Engineer: The target is 30S ribosomal protein S24e, or possibly one domain of it: MWGEKMEIIIQEEKYNPFLKRKELKILAKHENEPTPSKEMIKNFLREKFGVDDSQIEIDFILSRVGLPESFIKAKIYDEKREVKKVEAQPTQSGEGAKQ

The starting nanobody, numbered sequentially along its chain: QVQLVESGGGLAQAGGSLRLSCAASGRTDSNYSAAWFRQPPGKEREFVAAGLSTGGGTYYADSVKGRFTISRDNAKNTVYLQMNSLKPEDTAVYYCAALLLEPGDYNRFDLYWGQGTQVTVSS

In silico complex, binder last:
């Protein structure tokens, strides 16, 4: 018997060279564990991509009702960003209109 | 399958030191990321330190920088957390974690946890 195991699967990785960021879709299977925390996901992203917290943006973590699965959307920027009071990179300009 | 066993926890006085160990068994070789998390009483599990796979460096939570050091001995397949200048707020169950690539699938990773070791720091 031993600690719990969480499977973390990158389902999609796309690079946006215009915004200088990776855009990720991640599935976590977390039997016997609650929904993964932001810190757990950040630890995974730091290891996989060699980045720190100022380059990571977690858009959401969405758990499936009744299933030990969570869907994560995240972004990894090439450059470090200010974490406190993110200057509005105008978030609305990207909504719904990009290819 | 990987098993992680923590040891080295216990009671310490403020200002003291402890060294935690995390021995990994199962897959014996490999270049894997190791991390320490802790769960203080009544709080959620929080990040403490990470030693990324080869060439990736080390990372620390702000609350432990300068006091804690993560290291590893790959020959013994063991990860360490040296905790110096201990404070009562360091009281927690400490968990070792390992992140490994799933064989045969470069987009799938397995995150394993140990069962935890209690650290209690009294004033």
């Amino acid at each position: 018997m031993w600690g719990e195991k969480m499977e973390i699967i990158i389902q999609e990785e796309k690079y946006n060279p215009f915004l200088k960021r990776k855009e990720l879709k991640i599935l976590a299977k977390h039997e016997n564990e609650p929904t993964p925390s932001k810190e757990m996901i950040k630890n995974f992203l730091r290891e996989k991509f060699g980045v720190d917290d100022s380059q990571i943006e977690i858009d959401f973590i969405l758990s499936r009702v009744g299933l030990p699965e969570s869907f994560i959307k995240a972004k990894i920027y090439d450059e470090k960003r200010e974490v406190k009071k993110v200057e509005a990179q105008p978030t609305q300009s990207g909504e719904g209109a990009k290819q | 399958q990987v098993q992680l066993v923590e040891s080295g926890g216990g009671l310490a006085q403020a200002g003291g030191s402890l060294r935690l160990s995390c021995a990994a068994s199962g897959r014996t070789d490999s270049n894997y990321s190791a991390a320490w998390f802790r769960q203080p009483p009544g709080k959620e599990r929080e990040f403490v330190a990470a030693g990324l796979s080869t060439g990736g460096g080390t990372y620390y939570a702000d609350s432990v920088k300068g006091r804690f050091t993560i290291s590893r001995d790959n020959a013994k397949n063991t990860v360490y957390l040296q905790m110096n200048s201990l404070k009562p707020e360091d009281t927690a169950v400490y968990y070792c974690a390992a992140l490994l690539l799933e064989p045969g699938d470069y987009n799938r990773f397995d995150l394993y946890w140990g069962q935890g070791t209690q650290v209690t720091v009294s004033s």

Analyst: All structures and outcomes here are computed, and none is measured by experiment.

Engineer: The first variant is Leu111→Tyr in the binder's CDR3. The starting design has no reliable pose, so Leu111 has no assignable contacts. What is the predicted consequence for target engagement?

Analyst: Probably much stronger engagement, making this the working design. Tyr111 pairs backbones with target Met6, rests against Met6, Ile8 and Met40, and hydrogen-bonds to Asn43 and the Met40 backbone. Its ring and hydroxyl seem to link a target strand and helix.

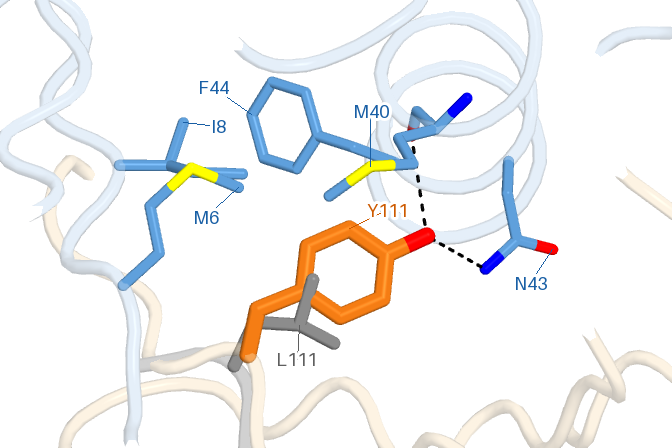
Leu111→Tyr beside Met6, Ile8, Met40 and Asn43, with the old side chain gray, the new one orange and target residues blue. Only one of the repeated predictions is pictured each time, with dashes for its possible hydrogen bonds; only those that persist from model to model count as bonds in the text.

Engineer: Binder Leu52, in CDR2, lies against target Arg46. Does the Leu52→Ser variant lose affinity?

Analyst: No, predicted affinity is about the same, and Leu52 stays. Serine only grazes target Glu47, suggesting that the Arg46 contact contributes little.

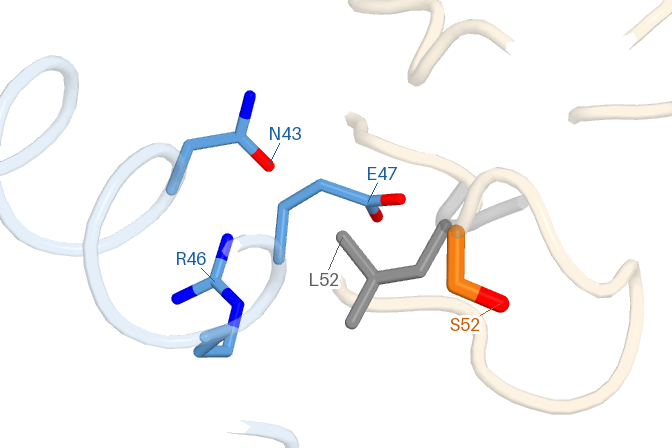
Leu52→Ser near target Asn43, Arg46 and Glu47.

Engineer: Binder Phe109, in CDR3, pairs backbones with target Ile8 and leans on Phe44 and Lys48. Gain, loss or no change from Phe109→Glu?

Analyst: A large predicted loss, with no dependable pose. A carboxylate probably suits this mostly nonpolar patch poorly, even with Lys48 nearby.

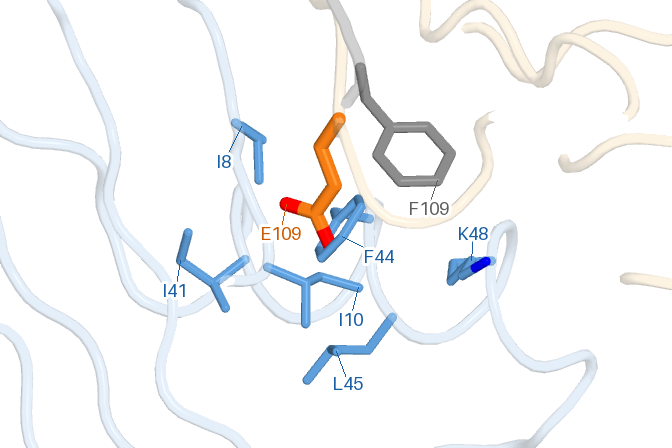
Phe109→Glu, overlaid on the earlier pose, near target Ile8, Phe44 and Lys48.

Engineer: What do you predict for Leu52→Tyr with Tyr111→Phe? The leucine touches target Arg46, and the tyrosine links Met6 and Ile8 to Met40 and Asn43.

Analyst: Probably much weaker engagement, and the pose becomes uncertain. Phenylalanine lacks the hydrogen-bonding hydroxyl, and Tyr52 may crowd its site, but the effects cannot be separated.

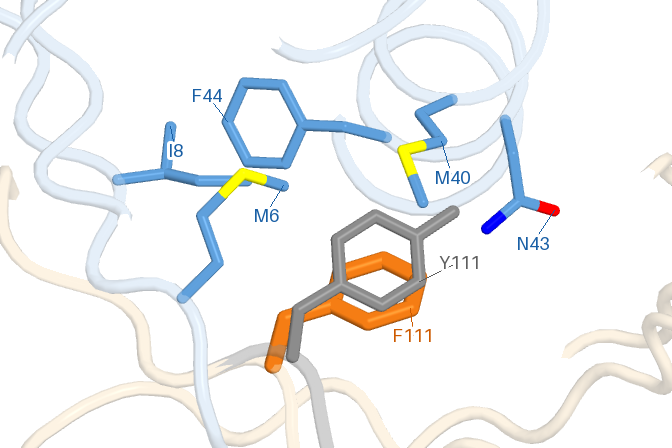
Tyr111→Phe beside target Met6, Ile8, Met40 and Asn43.

Engineer: Binder Asn31, in CDR1, has no lasting target contact. Does Asn31→Ile cost affinity?

Analyst: Yes, predicted affinity falls. Ile31 makes no stable contact either. Binder Tyr32 now meets target Glu47, while Leu52 leaves Arg46 and Ser53 loses its backbone hydrogen bond to Glu47. The effect looks indirect, perhaps through shifted loops.

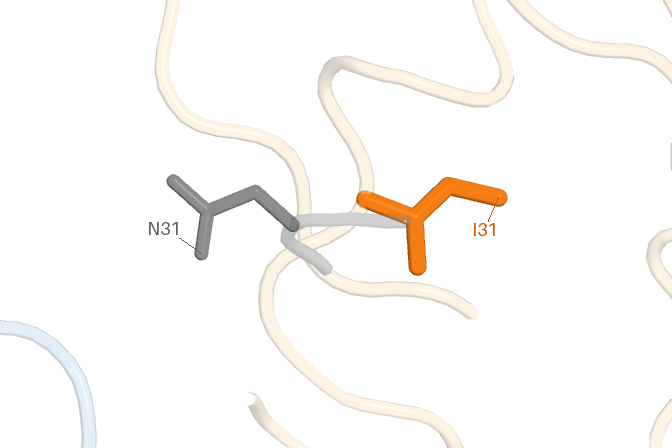
Asn31→Ile, with the old binder overlaid on the new pose and no target residue close enough to draw.

Engineer: Binder Ser33, in CDR1, hydrogen-bonds to target Asn43 and touches Glu47, while Phe109 meets Ile8, Phe44 and Lys48. Gain, loss or no change from Ser33→Ile with Phe109→Ile?

Analyst: A large computed loss, without a convincing pose. One replacement removes a hydroxyl and the other an aromatic ring, and either could be responsible.

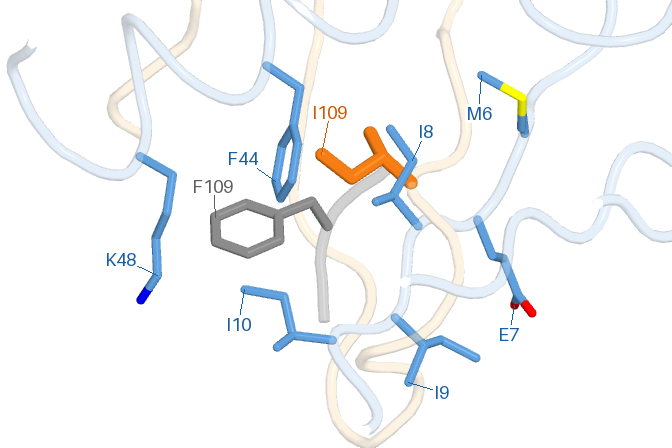
Phe109→Ile, overlaid on the earlier pose, near target Ile8, Phe44 and Lys48.

Engineer: Predict the consequence of Ser33→Lys with Tyr111→Gln. Both original residues hydrogen-bond to target Asn43, and the tyrosine also covers Met6, Ile8 and Met40.

Analyst: Probably far weaker engagement, with no settled pose. Glutamine can hydrogen-bond but offers no ring to that nonpolar surface, and lysine may be too long for serine's place.

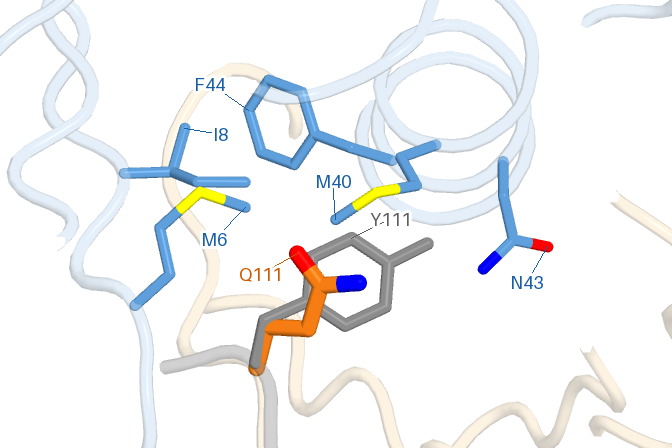
Tyr111→Gln, overlaid on the earlier pose, near target Met6, Met40 and Asn43.

Engineer: Binder Ser53, in CDR2, holds target Glu47 through backbone and side-chain hydrogen bonds. Leu99, in CDR3, sits against Phe44 and Glu47. Does Ser53→Lys with Leu99→Tyr lose affinity?

Analyst: Yes, predicted affinity drops sharply and no trustworthy pose remains. Both replacements add bulk beside the target helix, so crowding by either is plausible.

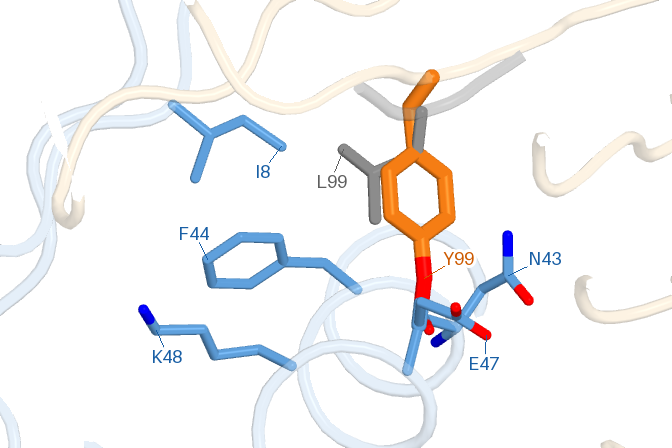
Leu99→Tyr near target Asn43, Phe44 and Glu47.

Engineer: Gain, loss or no change from Asn31→Asp with Phe109→His? The asparagine has no regular partner, and the phenylalanine contacts target Ile8, Phe44 and Lys48.

Analyst: A large predicted loss, and the pose is unresolved. Histidine's smaller, more polar ring may suit Phe44 poorly, but position 31 has also proved sensitive.

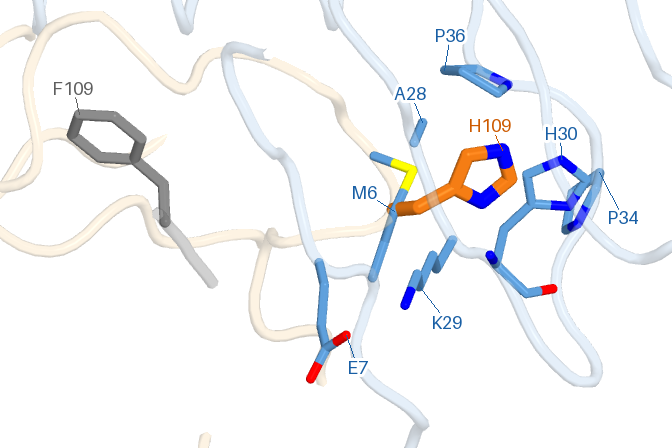
Phe109→His, overlaid on the earlier pose, with target Met6, Glu7, His30 and Pro34.

Engineer: What is predicted for Ser53→Thr, where serine hydrogen-bonds to target Glu47, together with Phe109→Leu, where the ring lies on Phe44 and Lys48?

Analyst: Probably weaker engagement. Thr53 keeps the Glu47 bonds, and Leu109 keeps Ile8 and Phe44 but trades Lys48 for Glu47. Binder Ser33 and Thr54 gain hydrogen bonds to Glu47, and Arg45 a salt bridge to target Glu33. However, binder Leu99 leaves Phe44, and Gln3 and Val5 leave target Trp2. The added polar contacts apparently fail to offset the lost packing.

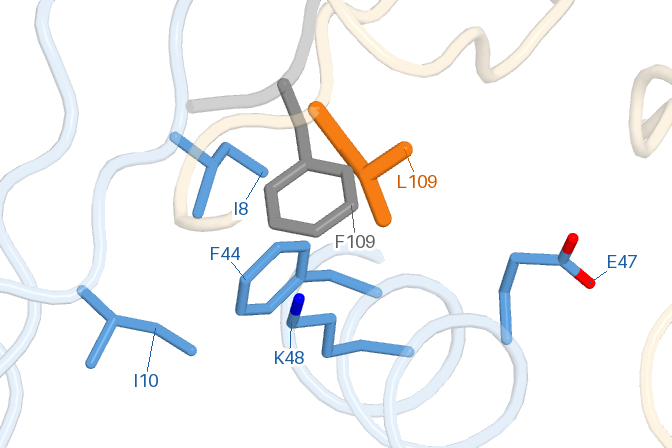
Phe109→Leu among target Ile8, Phe44, Glu47 and Lys48.

Engineer: Binder Tyr59, in CDR2, rests on target Arg46, and Tyr112, in CDR3, on Lys5. Does Tyr59→Glu with Tyr112→Arg lose affinity?

Analyst: Yes, a great deal is predicted to be lost, along with any clear pose. Both rings disappear, and the new charges may be repelled, Glu59 by target Asp52 and Arg112 by Lys5.

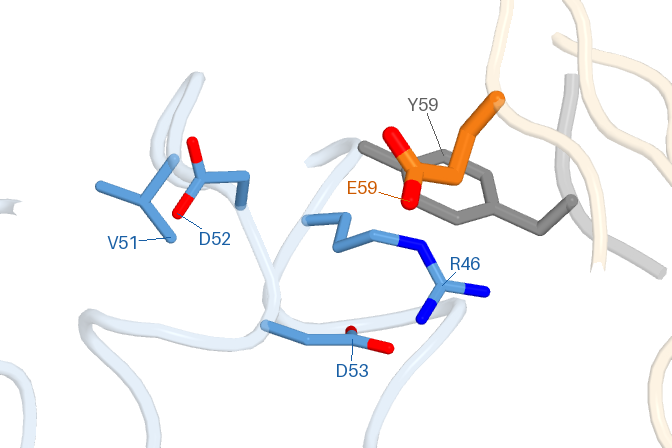
Tyr59→Glu near target Arg46, Asp52 and Asp53.

Engineer: Gain, loss or no change from Phe109→Trp with Tyr111→Phe? The first site faces target Ile8, Phe44 and Lys48, and the second Met6, Ile8, Met40 and Asn43.

Analyst: A predicted loss. Trp109 retains phenylalanine's contacts, and binder Tyr59 gains target Asp52. Phe111 keeps Met6 and Ile8 but loses Met40 and Asn43. That points to the missing hydroxyl, though tryptophan's share is unknown.

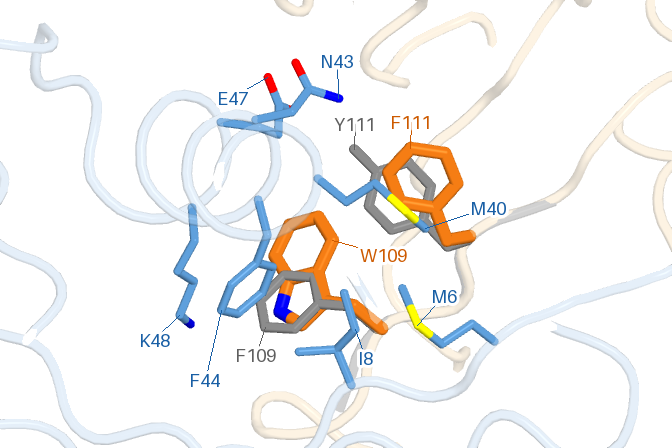
Tyr111→Phe and Phe109→Trp beside target Met6, Ile8, Met40, Asn43 and Phe44.

Engineer: Binder Thr54, in CDR2, has no consistent contact. Asp110, in CDR3, forms a salt bridge with target Lys5 but sits near the like-charged Glu7. Predict the consequence of Thr54→Arg with Asp110→Tyr.

Analyst: Probably stronger engagement, and both replacements enter the working design. Tyr110 and binder Arg108 now lie against Glu7, while Arg54 finds no steady partner. Relieving repulsion may outweigh losing the salt bridge, though neither replacement is tested alone.

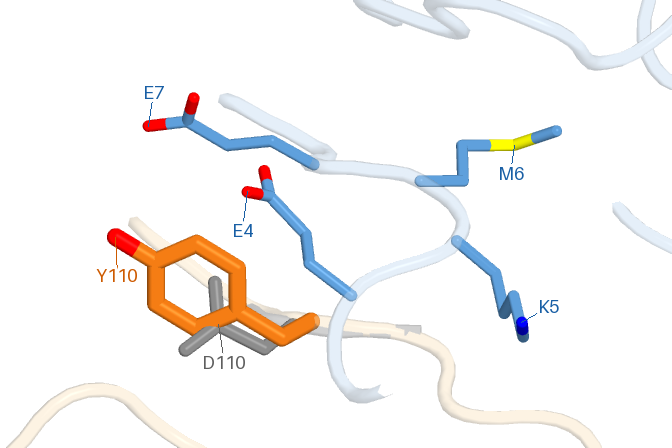
Asp110→Tyr near target Lys5 and Glu7.

Engineer: In CDR3, Leu101 has no persistent target contact, and Tyr106 hydrogen-bonds through its backbone to target Lys48. Does Leu101→Pro with Tyr106→Pro lose affinity?

Analyst: No, it gains predicted affinity and becomes the working design. Pro106 keeps that bond and Pro101 still has no partner, so contacts do not explain the gain. The prolines may stiffen the loop in a useful shape.

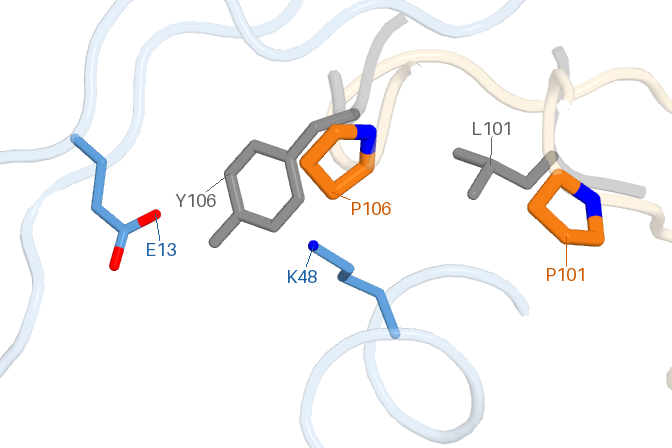
Tyr106→Pro and Leu101→Pro with target Glu13 and Lys48.

Engineer: Binder Leu99 touches target Phe44 and Glu47, and Tyr110 now covers both Lys5 and Glu7. Gain, loss or no change from Leu99→Glu with Tyr110→Phe?

Analyst: A large modelled loss. Phe110 keeps both contacts, whereas Glu99 retains only Phe44. Binder Tyr111 gains packing against Met6 but loses its hydrogen bond to Met40. Repulsion between Glu99 and target Glu47 is a plausible, unisolated cause.

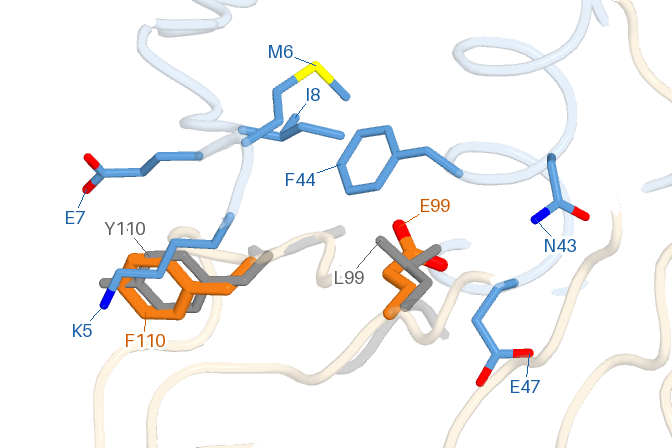
Tyr110→Phe and Leu99→Glu near target Lys5, Glu7, Phe44 and Glu47.

Engineer: What do you predict for Phe109→Tyr, at the site contacting target Ile8, Phe44 and Lys48?

Analyst: Probably no real change in engagement, so Phe109 stays. Tyrosine makes the same contacts, although binder Tyr59 leaves target Asp52 and Gln115 leaves Trp2. The ring seems to matter, with the hydroxyl adding little.

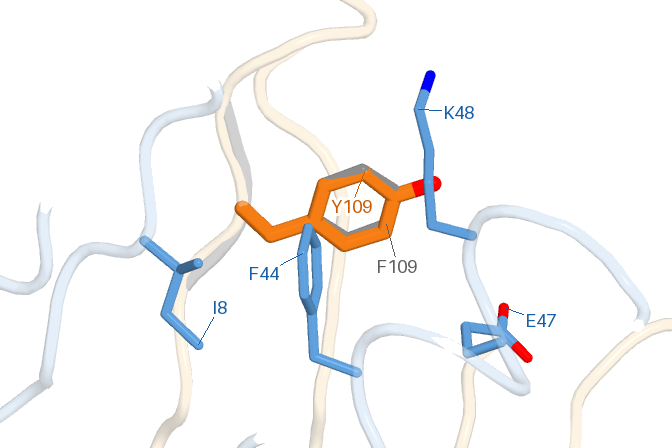
Phe109→Tyr beside target Ile8, Phe44 and Lys48.

Engineer: Which design is best overall?

Analyst: The one carrying Leu111→Tyr, Thr54→Arg, Asp110→Tyr, Leu101→Pro and Tyr106→Pro. It has a confident modelled interface and is predicted to bind far better than the start.

Its sequence is: QVQLVESGGGLAQAGGSLRLSCAASGRTDSNYSAAWFRQPPGKEREFVAAGLSRGGGTYYADSVKGRFTISRDNAKNTVYLQMNSLKPEDTAVYYCAALLPEPGDPNRFYYYWGQGTQVTVSS

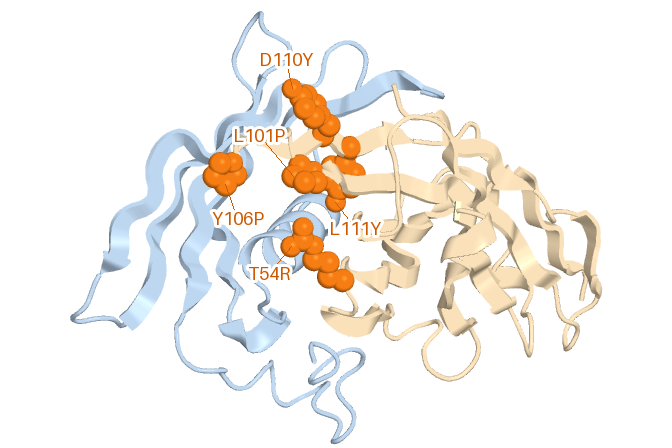
The final complex, with the target pale blue, the binder pale orange and side chains that differ from the start as orange spheres.

Engineer: What does this target want from a binder?

Analyst: The predictions favor a CDR3 that runs along the target strand, with binder positions 107, 109 and 111 pairing backbones with Ile10, Ile8 and Met6. Position 111 favors tyrosine, whose ring and hydroxyl reach Met40 and Asn43 on the helix. Position 109 favors phenylalanine or tyrosine against Phe44 and Lys48. Uncharged rings at 110 and 112 cover target Lys5, and binder Arg108 forms a salt bridge with Glu7.

Around target Glu47, the favored binder has small serines at 33 and 53 and leucine at 99. Its framework residues Phe37 and Trp113 add packing on Met40. The prolines at 101 and 106 help as a pair, while position 52 tolerates serine.

The predictions argue against glutamate at 109 and isoleucine at 31. More tentatively, because the replacements came in pairs, they disfavor acidic side chains facing target Glu7 or Glu47, extra bulk at 33, 53 or 99, charges at 59 or 112, and removing the hydroxyl from Tyr111.